# Shaping a minibinder against a DUF433 protein

One leucine, near the end of a long target helix, sits at the heart of this binding site, ringed by side chains from the binder. It belongs to a DUF433 domain-containing protein from an Ignavibacteria bacterium, and its partner is an 84-residue minibinder with four helices.

Target sequence: MSKVINIDPEIMSGAPVFAGSRVTIKTFFDYLEQGHSIEDFLEGFPSVSREQVLNLLDLARQTLTCKEKLSMIYEDIVR

Starting binder: NLSKEQRENAEEYLEKILETLRNGSERQKAHVLEDFASAAIVVAKYFDGEGAEEKKKIFDKAAEKFPQLAEKVERVHKAIDERQ

Structure prediction before any mutation:
């Protein structure tokens, strides 16, 4: 099974990356937010697989639709 | 659906976000919330958005605490509203 996210202090100063790459999760979301397609991203960043991208999006969706996880984030913001 | 390993992998990332919000500098907190907002905009484009009110509540609080995020939070609202 392929790992989606890697967090290692030796890679991009500990920024979360797609596992097996040096491509940050931030880069991916910024790219898509700017209006580029998933296909454009995969073409530009060949070290990242389509499976990893689709799994990351599903993880993000699950977090952003989970009231318990959102509540945890909210509580830490207001702290 | 995600495997058990992939869910544990996702929980590691969420814990990093929460740790930053608890213990990070104000700059680090603002950066994490900005990145989370980018994820929310993208997710709204690709999926039906359950929890629209909860998401808006979170990002409104983020903009209250970090006013430099106000424009980004407005974009989150627009992305969520366009999905409806």
């Amino acid at each position: 099974m392929s790992k989606v996210i890697n967090i290692d202090p030796e890679i991009m100063s500990g920024a979360p990356v797609f596992a097996g790459s040096r491509v940050t999760i931030k880069t991916f979301f910024d790219y898509l937010e700017q209006g580029h397609s998933i296909e454009d991203f995969l073409e530009g960043f060949p070290s990242v697989s389509r499976e990893q991208v689709l799994n990351l999006l599903d993880l993000a969706r699950q977090t952003l639709t989970c009231k318990e996880k959102l509540s945890m984030i909210y509580e830490d913001i207001v702290r | 659906n995600l495997s058990k390993e992939q869910r544990e992998n996702a929980e590691e990332y969420l814990e990093k976000i929460l740790e930053t919000l608890r213990n990070g500098s104000e700059r680090q907190k603002a950066h994490v919330l900005e990145d989370f907002a980018s994820a929310a905009i993208v997710v709204a484009k690709y999926f039906d958005g359950e929890g629209a009110e909860e998401k808006k509540k979170i990002f409104d609080k983020a903009a209250e605490k970090f006013p430099q995020l106000a424009e980004k939070v407005e974009r989150v609202h627009k992305a969520i509203d366009e999905r409806q």

Every structure here comes from a prediction model, and every effect on binding is computed from those structures rather than measured. Each design adds mutations to the incumbent, the best binder so far, and they carry forward only if it outperforms that incumbent.

1. Problem: What comes of changing lysine 45 to glutamine in helix 2 and lysine 57 to tyrosine in helix 3? Solution: The design ties in silico, so the starting binder stays. Gln45 gives up a hydrogen bond to the backbone of target Glu33 and only grazes Leu32. Tyr57 rests against target Tyr74 as the lysine did, suggesting that either a ring or a long aliphatic stem can cover it.

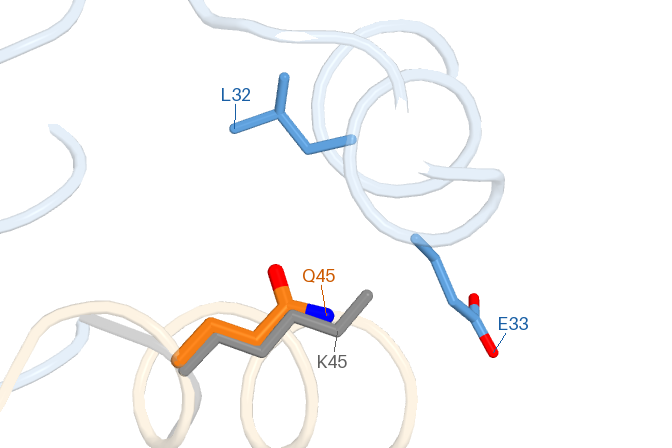
Lysine 45 to glutamine near target Leu32 and Glu33, with the old side chain gray, the new one orange and target residues blue. Here and below, any dashes link polar atoms that lie close in one sampled model; the text goes by what most predictions agree on, which may be fewer bonds.

2. Problem: How do two loop mutations fare, leucine 2 to methionine and aspartate 48 to glycine? Solution: They outperform the incumbent in silico, and both are kept. Leu2 lies against target Asn55 and Leu59, whereas Met2 brushes these along with Asp58 and Gln62. Neither residue at binder position 48 holds a steady contact, so the interface offers no clear explanation.

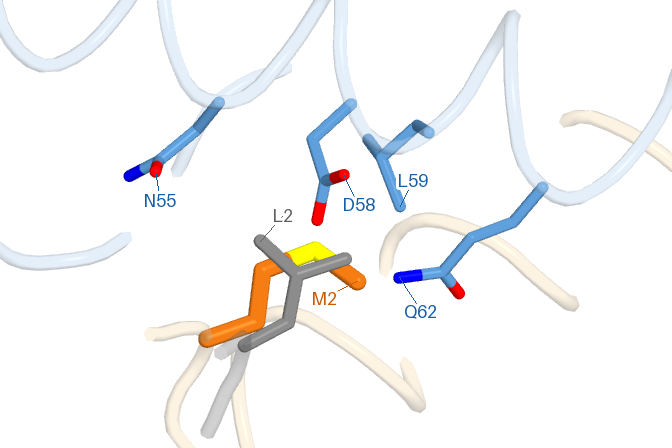
Leucine 2 to methionine beside target Asn55, Asp58, Leu59 and Gln62.

3. Problem: What if helix 2 takes serine 38 to asparagine and alanine 40 to arginine? Solution: This design underperforms in silico. Asn38 trades a hydrogen bond with target Glu33 for contact with Phe29. Arg40 still meets target Leu64, but brings bulk and charge to a greasy spot, which may be costly. Binder Asn9 also loses its hydrogen bonds to the backbone of target Val4 and Ile5.

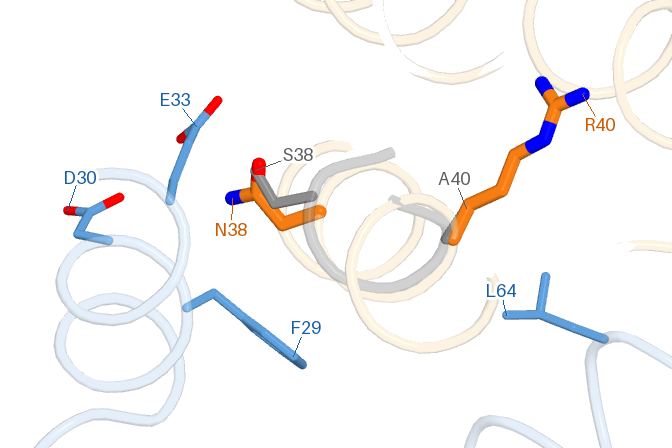
Serine 38 to asparagine and alanine 40 to arginine, with target Phe29, Asp30, Glu33 and Leu64.

4. Problem: What about alanine 10 to proline in helix 1, with phenylalanine 47 to asparagine in helix 2? Solution: In silico, the pair underperforms. Pro10 retains little of alanine's contact with target Leu59, and proline tends to disrupt helices. The Phe47 ring covers target Leu57 and Arg61, while Asn47 merely skims Thr65. Either a strained helix or lost packing could be responsible.

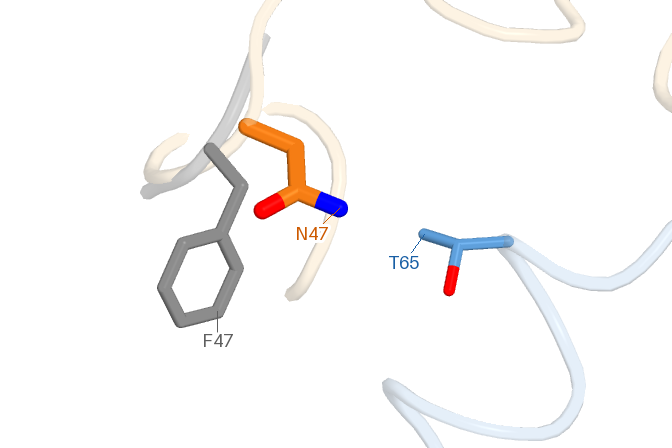
Phenylalanine 47 to asparagine near target Thr65, with the old binder overlaid on the new pose.

5. Problem: How does the binder respond to glutamate 11 to leucine and leucine 21 to phenylalanine, both in helix 1? Solution: It underperforms by a wide margin in silico. Leu11 cannot form glutamate's salt bridge with target Lys69 and hardly reaches Leu59. Phe21 stays against target Asp76, but binder Arg22 stops packing there, and Asn9 loses its backbone hydrogen bonds. The helix may be sitting less comfortably along its length.

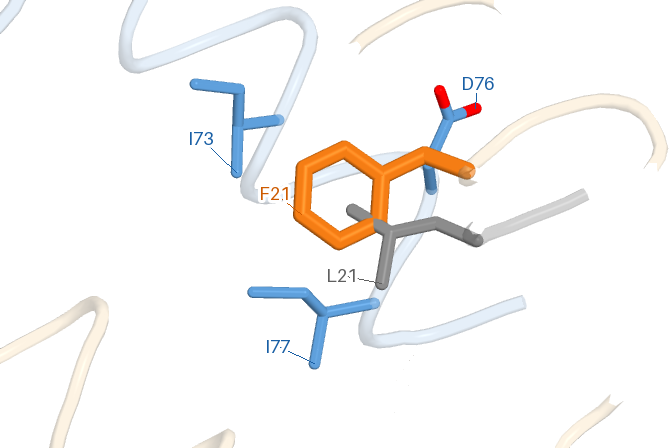
Leucine 21 to phenylalanine beside target Ile73, Asp76 and Ile77.

6. Problem: What follows from glutamine 6 to valine in helix 1 and lysine 65 to methionine in helix 3? Solution: The result is level in silico, and the incumbent stays. Hydrogen bonds to the backbone of target Ser2, Ile77 and Arg79 disappear. Val6 instead nestles against target Ser2, Val4 and Asn55, while Met65 remains on Ile77. Nonpolar packing may offset the polar losses.

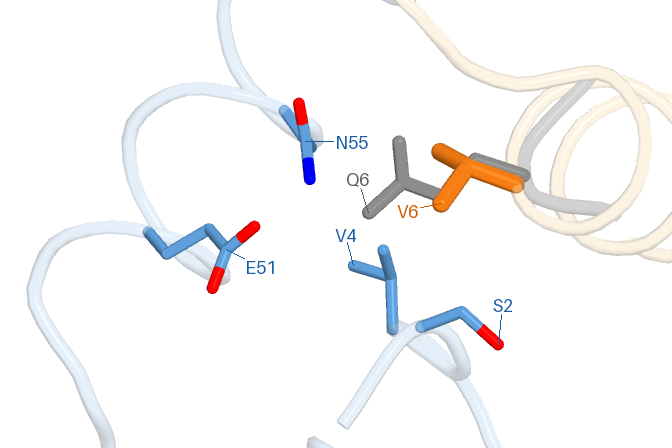
Glutamine 6 to valine among target Ser2, Val4, Glu51 and Asn55.

7. Problem: Where do leucine 21 to valine and lysine 65 to serine lead? Solution: To a design that underperforms in silico. Val21 touches target Asp76 and Ile77, but the short Ser65 scarcely reaches Ile77 and loses lysine's backbone hydrogen bonds. Since methionine is tolerated in design 6, length may matter more than charge at position 65, although the valine could share the blame.

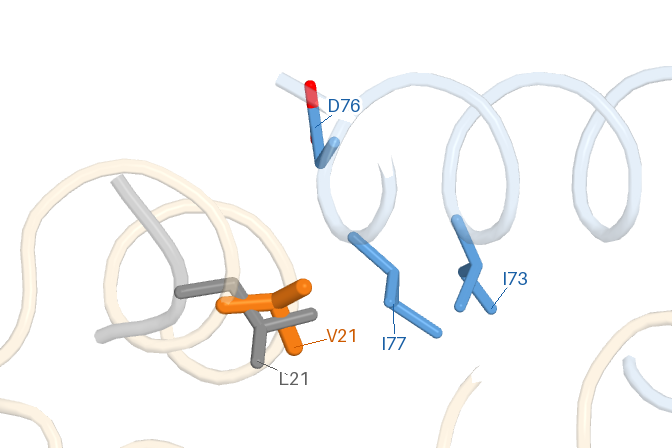
Leucine 21 to valine beside target Ile73, Asp76 and Ile77.

8. Problem: What happens with lysine 16 to leucine in helix 1 and tyrosine 46 to arginine in helix 2? Solution: The design outperforms in silico and becomes the incumbent. Position 16 shifts its contact from target Ile7 to Pro16, a nonpolar neighborhood that plausibly suits leucine. Arg46 exchanges tyrosine's packing against target Leu32 and Ile38 for glancing contact with Ile38 and Leu57. Binder Asn9 also moves its hydrogen bonding to the backbone of target Met1, so the gain has no single clear source.

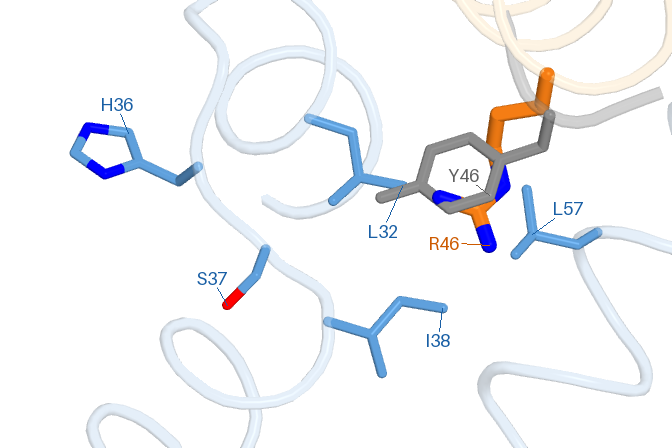
Tyrosine 46 to arginine near target Leu32, His36, Ser37, Ile38 and Leu57.

9. Problem: How do glutamate 11 to aspartate and, in helix 3, glutamate 54 to tyrosine compare? Solution: They match the incumbent in silico and are not kept. Asp11 preserves the salt bridge to target Lys69. Tyr54 replaces a salt bridge to target Lys67 with packing against Lys67, Leu70 and Ser71, apparently an even exchange.

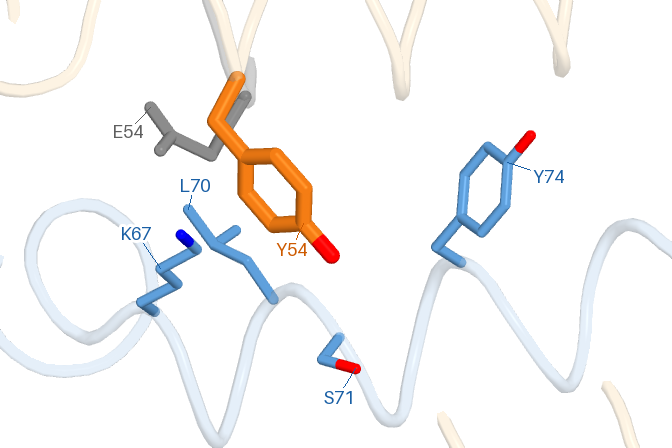
Glutamate 54 to tyrosine beside target Lys67, Leu70, Ser71 and Tyr74.

10. Problem: What is the effect of aspartate 35 to threonine in helix 2 and lysine 55 to leucine in helix 3? Solution: The design underperforms heavily in silico. Thr35 drops the salt bridge with target Lys26 and meets Pro16 and Ile25, while position 55 leaves target Leu64 for Leu70. Reduced cover on Leu64, or threonine's branched shape within a helix, might explain the fall.

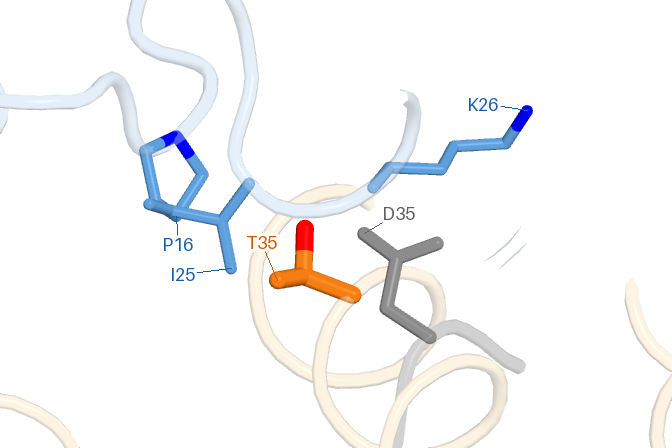
Aspartate 35 to threonine near target Pro16, Ile25 and Lys26.

11. Problem: What about aspartate 35 to serine, with glycine 51 to phenylalanine in the loop after helix 2? Solution: This pair outperforms in silico, and both mutations carry forward. Where glycine has no lasting contact, Phe51 lies across target Thr65, Lys67 and Leu70, and that newly covered surface probably helps. Ser35 touches target Ile25 and gives up the Lys26 salt bridge, so losing that bridge is unlikely to explain design 10 alone. The bridge from binder Glu11 to target Lys69 also goes.

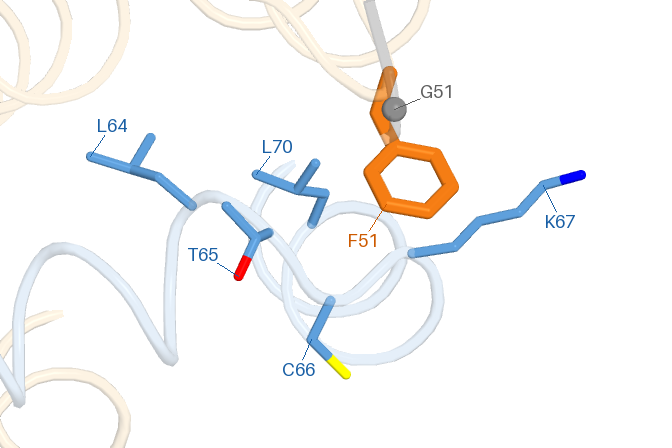
Glycine 51 to phenylalanine beside target Leu64, Thr65, Cys66, Lys67 and Leu70.

12. Problem: What comes of phenylalanine 36 to isoleucine in helix 2 and phenylalanine 51 to glutamine? Solution: In silico, the design underperforms. Phe36 spans target Thr63, Leu64 and Ile73, whereas Ile36 only brushes Leu64. Gln51 keeps the same neighbors as the ring it replaces, but is more polar. Both mutations plausibly thin the hydrophobic interface.

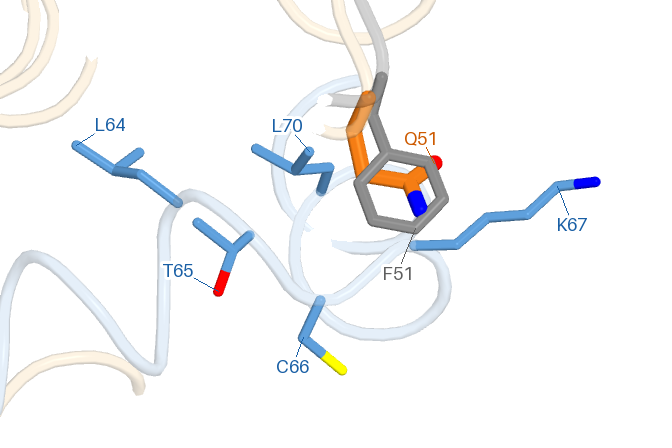
Phenylalanine 51 to glutamine beside target Leu64, Thr65, Cys66, Lys67 and Leu70.

13. Problem: How do leucine 14 to arginine in helix 1 and alanine 40 to aspartate fare? Solution: They underperform severely in silico. Arg14 loses leucine's contact with target Ile73 and brings a positive charge close to Lys69. Asp40 presses a carboxylate against target Leu64. Repulsion and the cost of shielding a charge from water are both likely contributors, the latter echoing Arg40 in design 3.

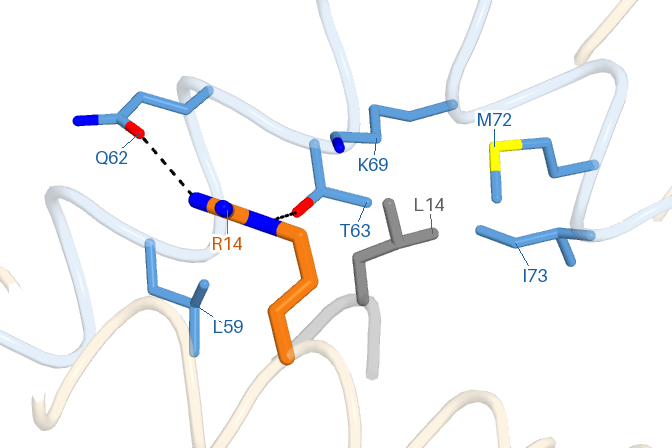
Leucine 14 to arginine among target Leu59, Gln62, Thr63, Lys69, Met72 and Ile73.

14. Problem: What if leucine 21 to phenylalanine comes with valine 42 to isoleucine in helix 2? Solution: It is a draw in silico, leaving the incumbent in place. Phe21 keeps contact with target Asp76 and Ile77, and Ile42 keeps target Phe29 and Leu32 while adding Glu33. Both positions seem to accept extra bulk. That points toward Leu11 as the trouble in design 5, though the surrounding sequence differs.

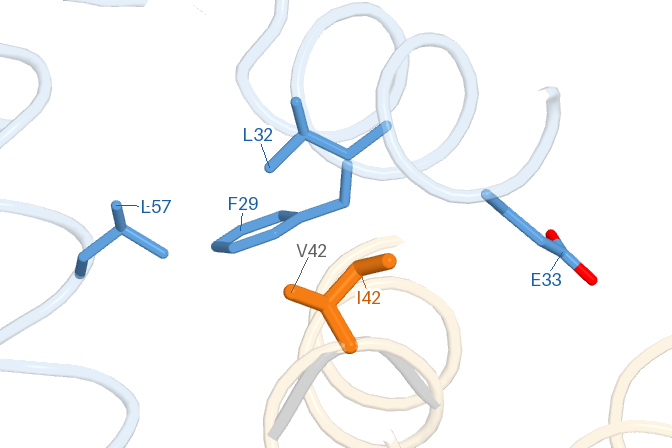
Valine 42 to isoleucine near target Phe29, Leu32, Glu33 and Leu57.

15. Problem: What follows from glutamate 12 to valine in helix 1 and isoleucine 58 to leucine in helix 3? Solution: Performance in silico is about unchanged, and neither is kept. Leu58 meets the same target residues as isoleucine: Leu70, Ile73, Tyr74 and Ile77. Val12 loses all of glutamate's steady contacts, including hydrogen bonds to the backbone of target Val4 and Ile5, suggesting that these are dispensable.

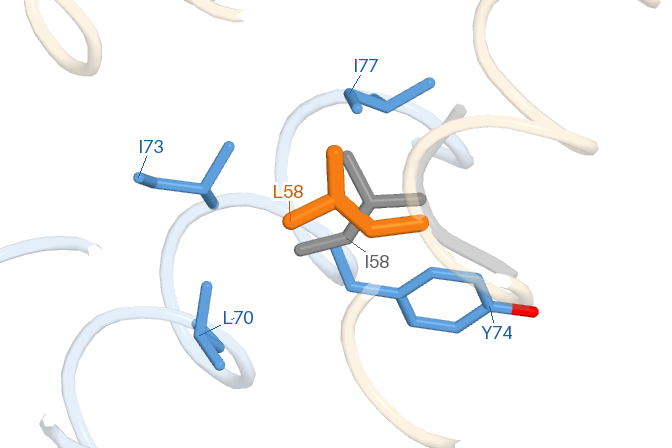
Isoleucine 58 to leucine beside target Leu70, Ile73, Tyr74 and Ile77.

16. Problem: What happens when helix 1 takes tyrosine 13 to phenylalanine and leucine 16 to phenylalanine? Solution: The combination underperforms in silico. Phe13 leaves target Ile5 and Ile25 for Leu56 and Thr63, retaining Leu59 and Ala60. Phe16 keeps target Ile5 and Ile7 and adds Pro16 and Ile25. Packing remains extensive, so the contacts do not readily explain the decline.

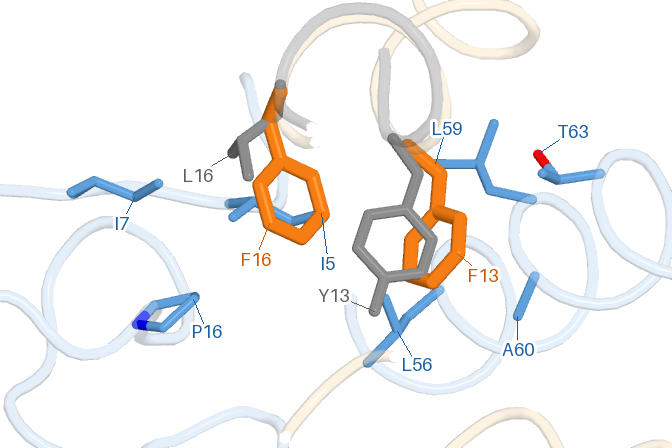
Tyrosine 13 to phenylalanine and leucine 16 to phenylalanine, with target Ile5, Ile7, Pro16, Leu56, Leu59, Ala60 and Thr63.

17. Problem: Where do glutamate 34 to aspartate in helix 2 and phenylalanine 51 to tryptophan lead? Solution: The design runs even in silico, so the incumbent remains. Asp34 still touches target Lys26, and Trp51 covers the same target Thr65, Lys67 and Leu70. A phenyl ring appears large enough for this patch.

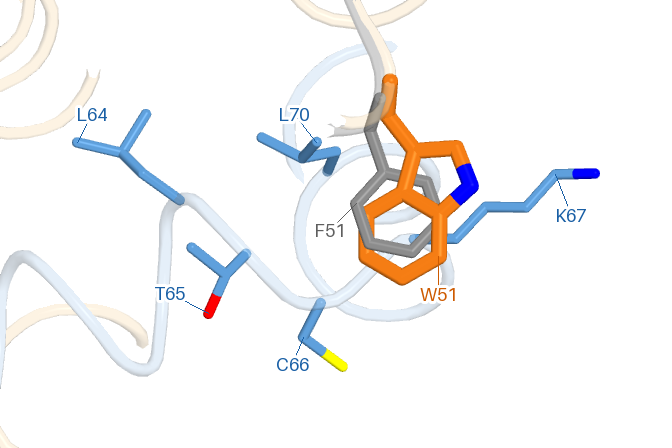
Phenylalanine 51 to tryptophan beside target Leu64, Thr65, Cys66, Lys67 and Leu70.

18. Problem: What is the effect of leucine 16 to isoleucine and, in helix 2, valine 43 to alanine? Solution: In silico they are on a par with the incumbent, which stays. Ile16 preserves contact with target Ile5 and Ile7. Ala43 lets go of target Ala60 and Arg61 but still meets Leu64, which may be sufficient.

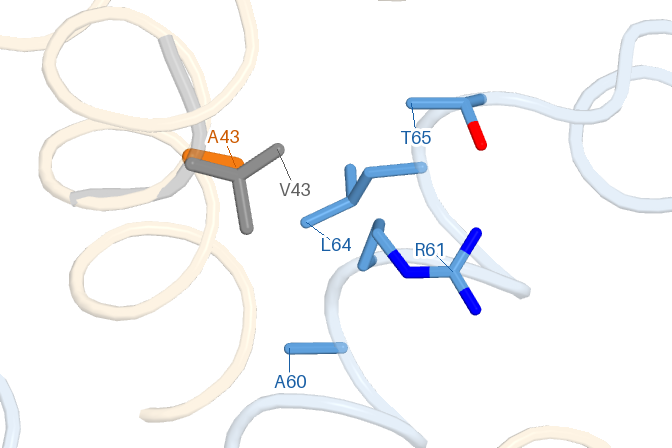
Valine 43 to alanine near target Ala60, Arg61, Leu64 and Thr65.

The best overall is design 11, which far outperforms the starting binder in silico and has a confidently predicted interface. It carries leucine 2 to methionine, lysine 16 to leucine, aspartate 35 to serine, tyrosine 46 to arginine, aspartate 48 to glycine and glycine 51 to phenylalanine.

Final binder: NMSKEQRENAEEYLELILETLRNGSERQKAHVLESFASAAIVVAKRFGGEFAEEKKKIFDKAAEKFPQLAEKVERVHKAIDERQ

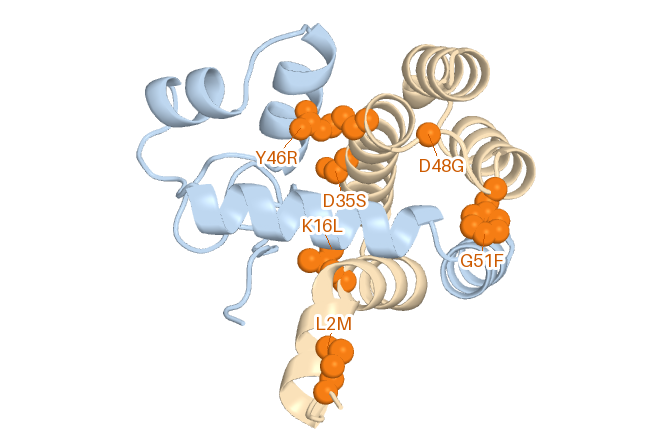
The whole final complex, with the target pale blue, the binder pale orange and side chains that differ from the start as orange spheres.

What does this target want from a binder? Because the mutations come in pairs, preferences at single positions are inferences, but the predictions favor broad hydrophobic cover. Binder Phe36, Ala40, Val43 and Lys55 surround target Leu64. Binder Leu14, Leu18, Leu21 and Ile58 line the target helix bearing Ile73 and Ile77, while binder Ala39 and Val42 cover target Phe29.

Around that core, the predictions favor an aromatic ring at binder position 51, an aliphatic side chain at 16, serine at 35 and a long side chain at 65. They also favor keeping Tyr13, Phe47 and an acidic residue at 11. Positions 12, 42, 43, 54 and 57 appear to tolerate the substitutions tried.

The changes to avoid, as modelled, are charged residues at binder positions 14 and 40, proline within helix 1, loss of the rings at 36 and 47, and threonine at 35 together with leucine at 55.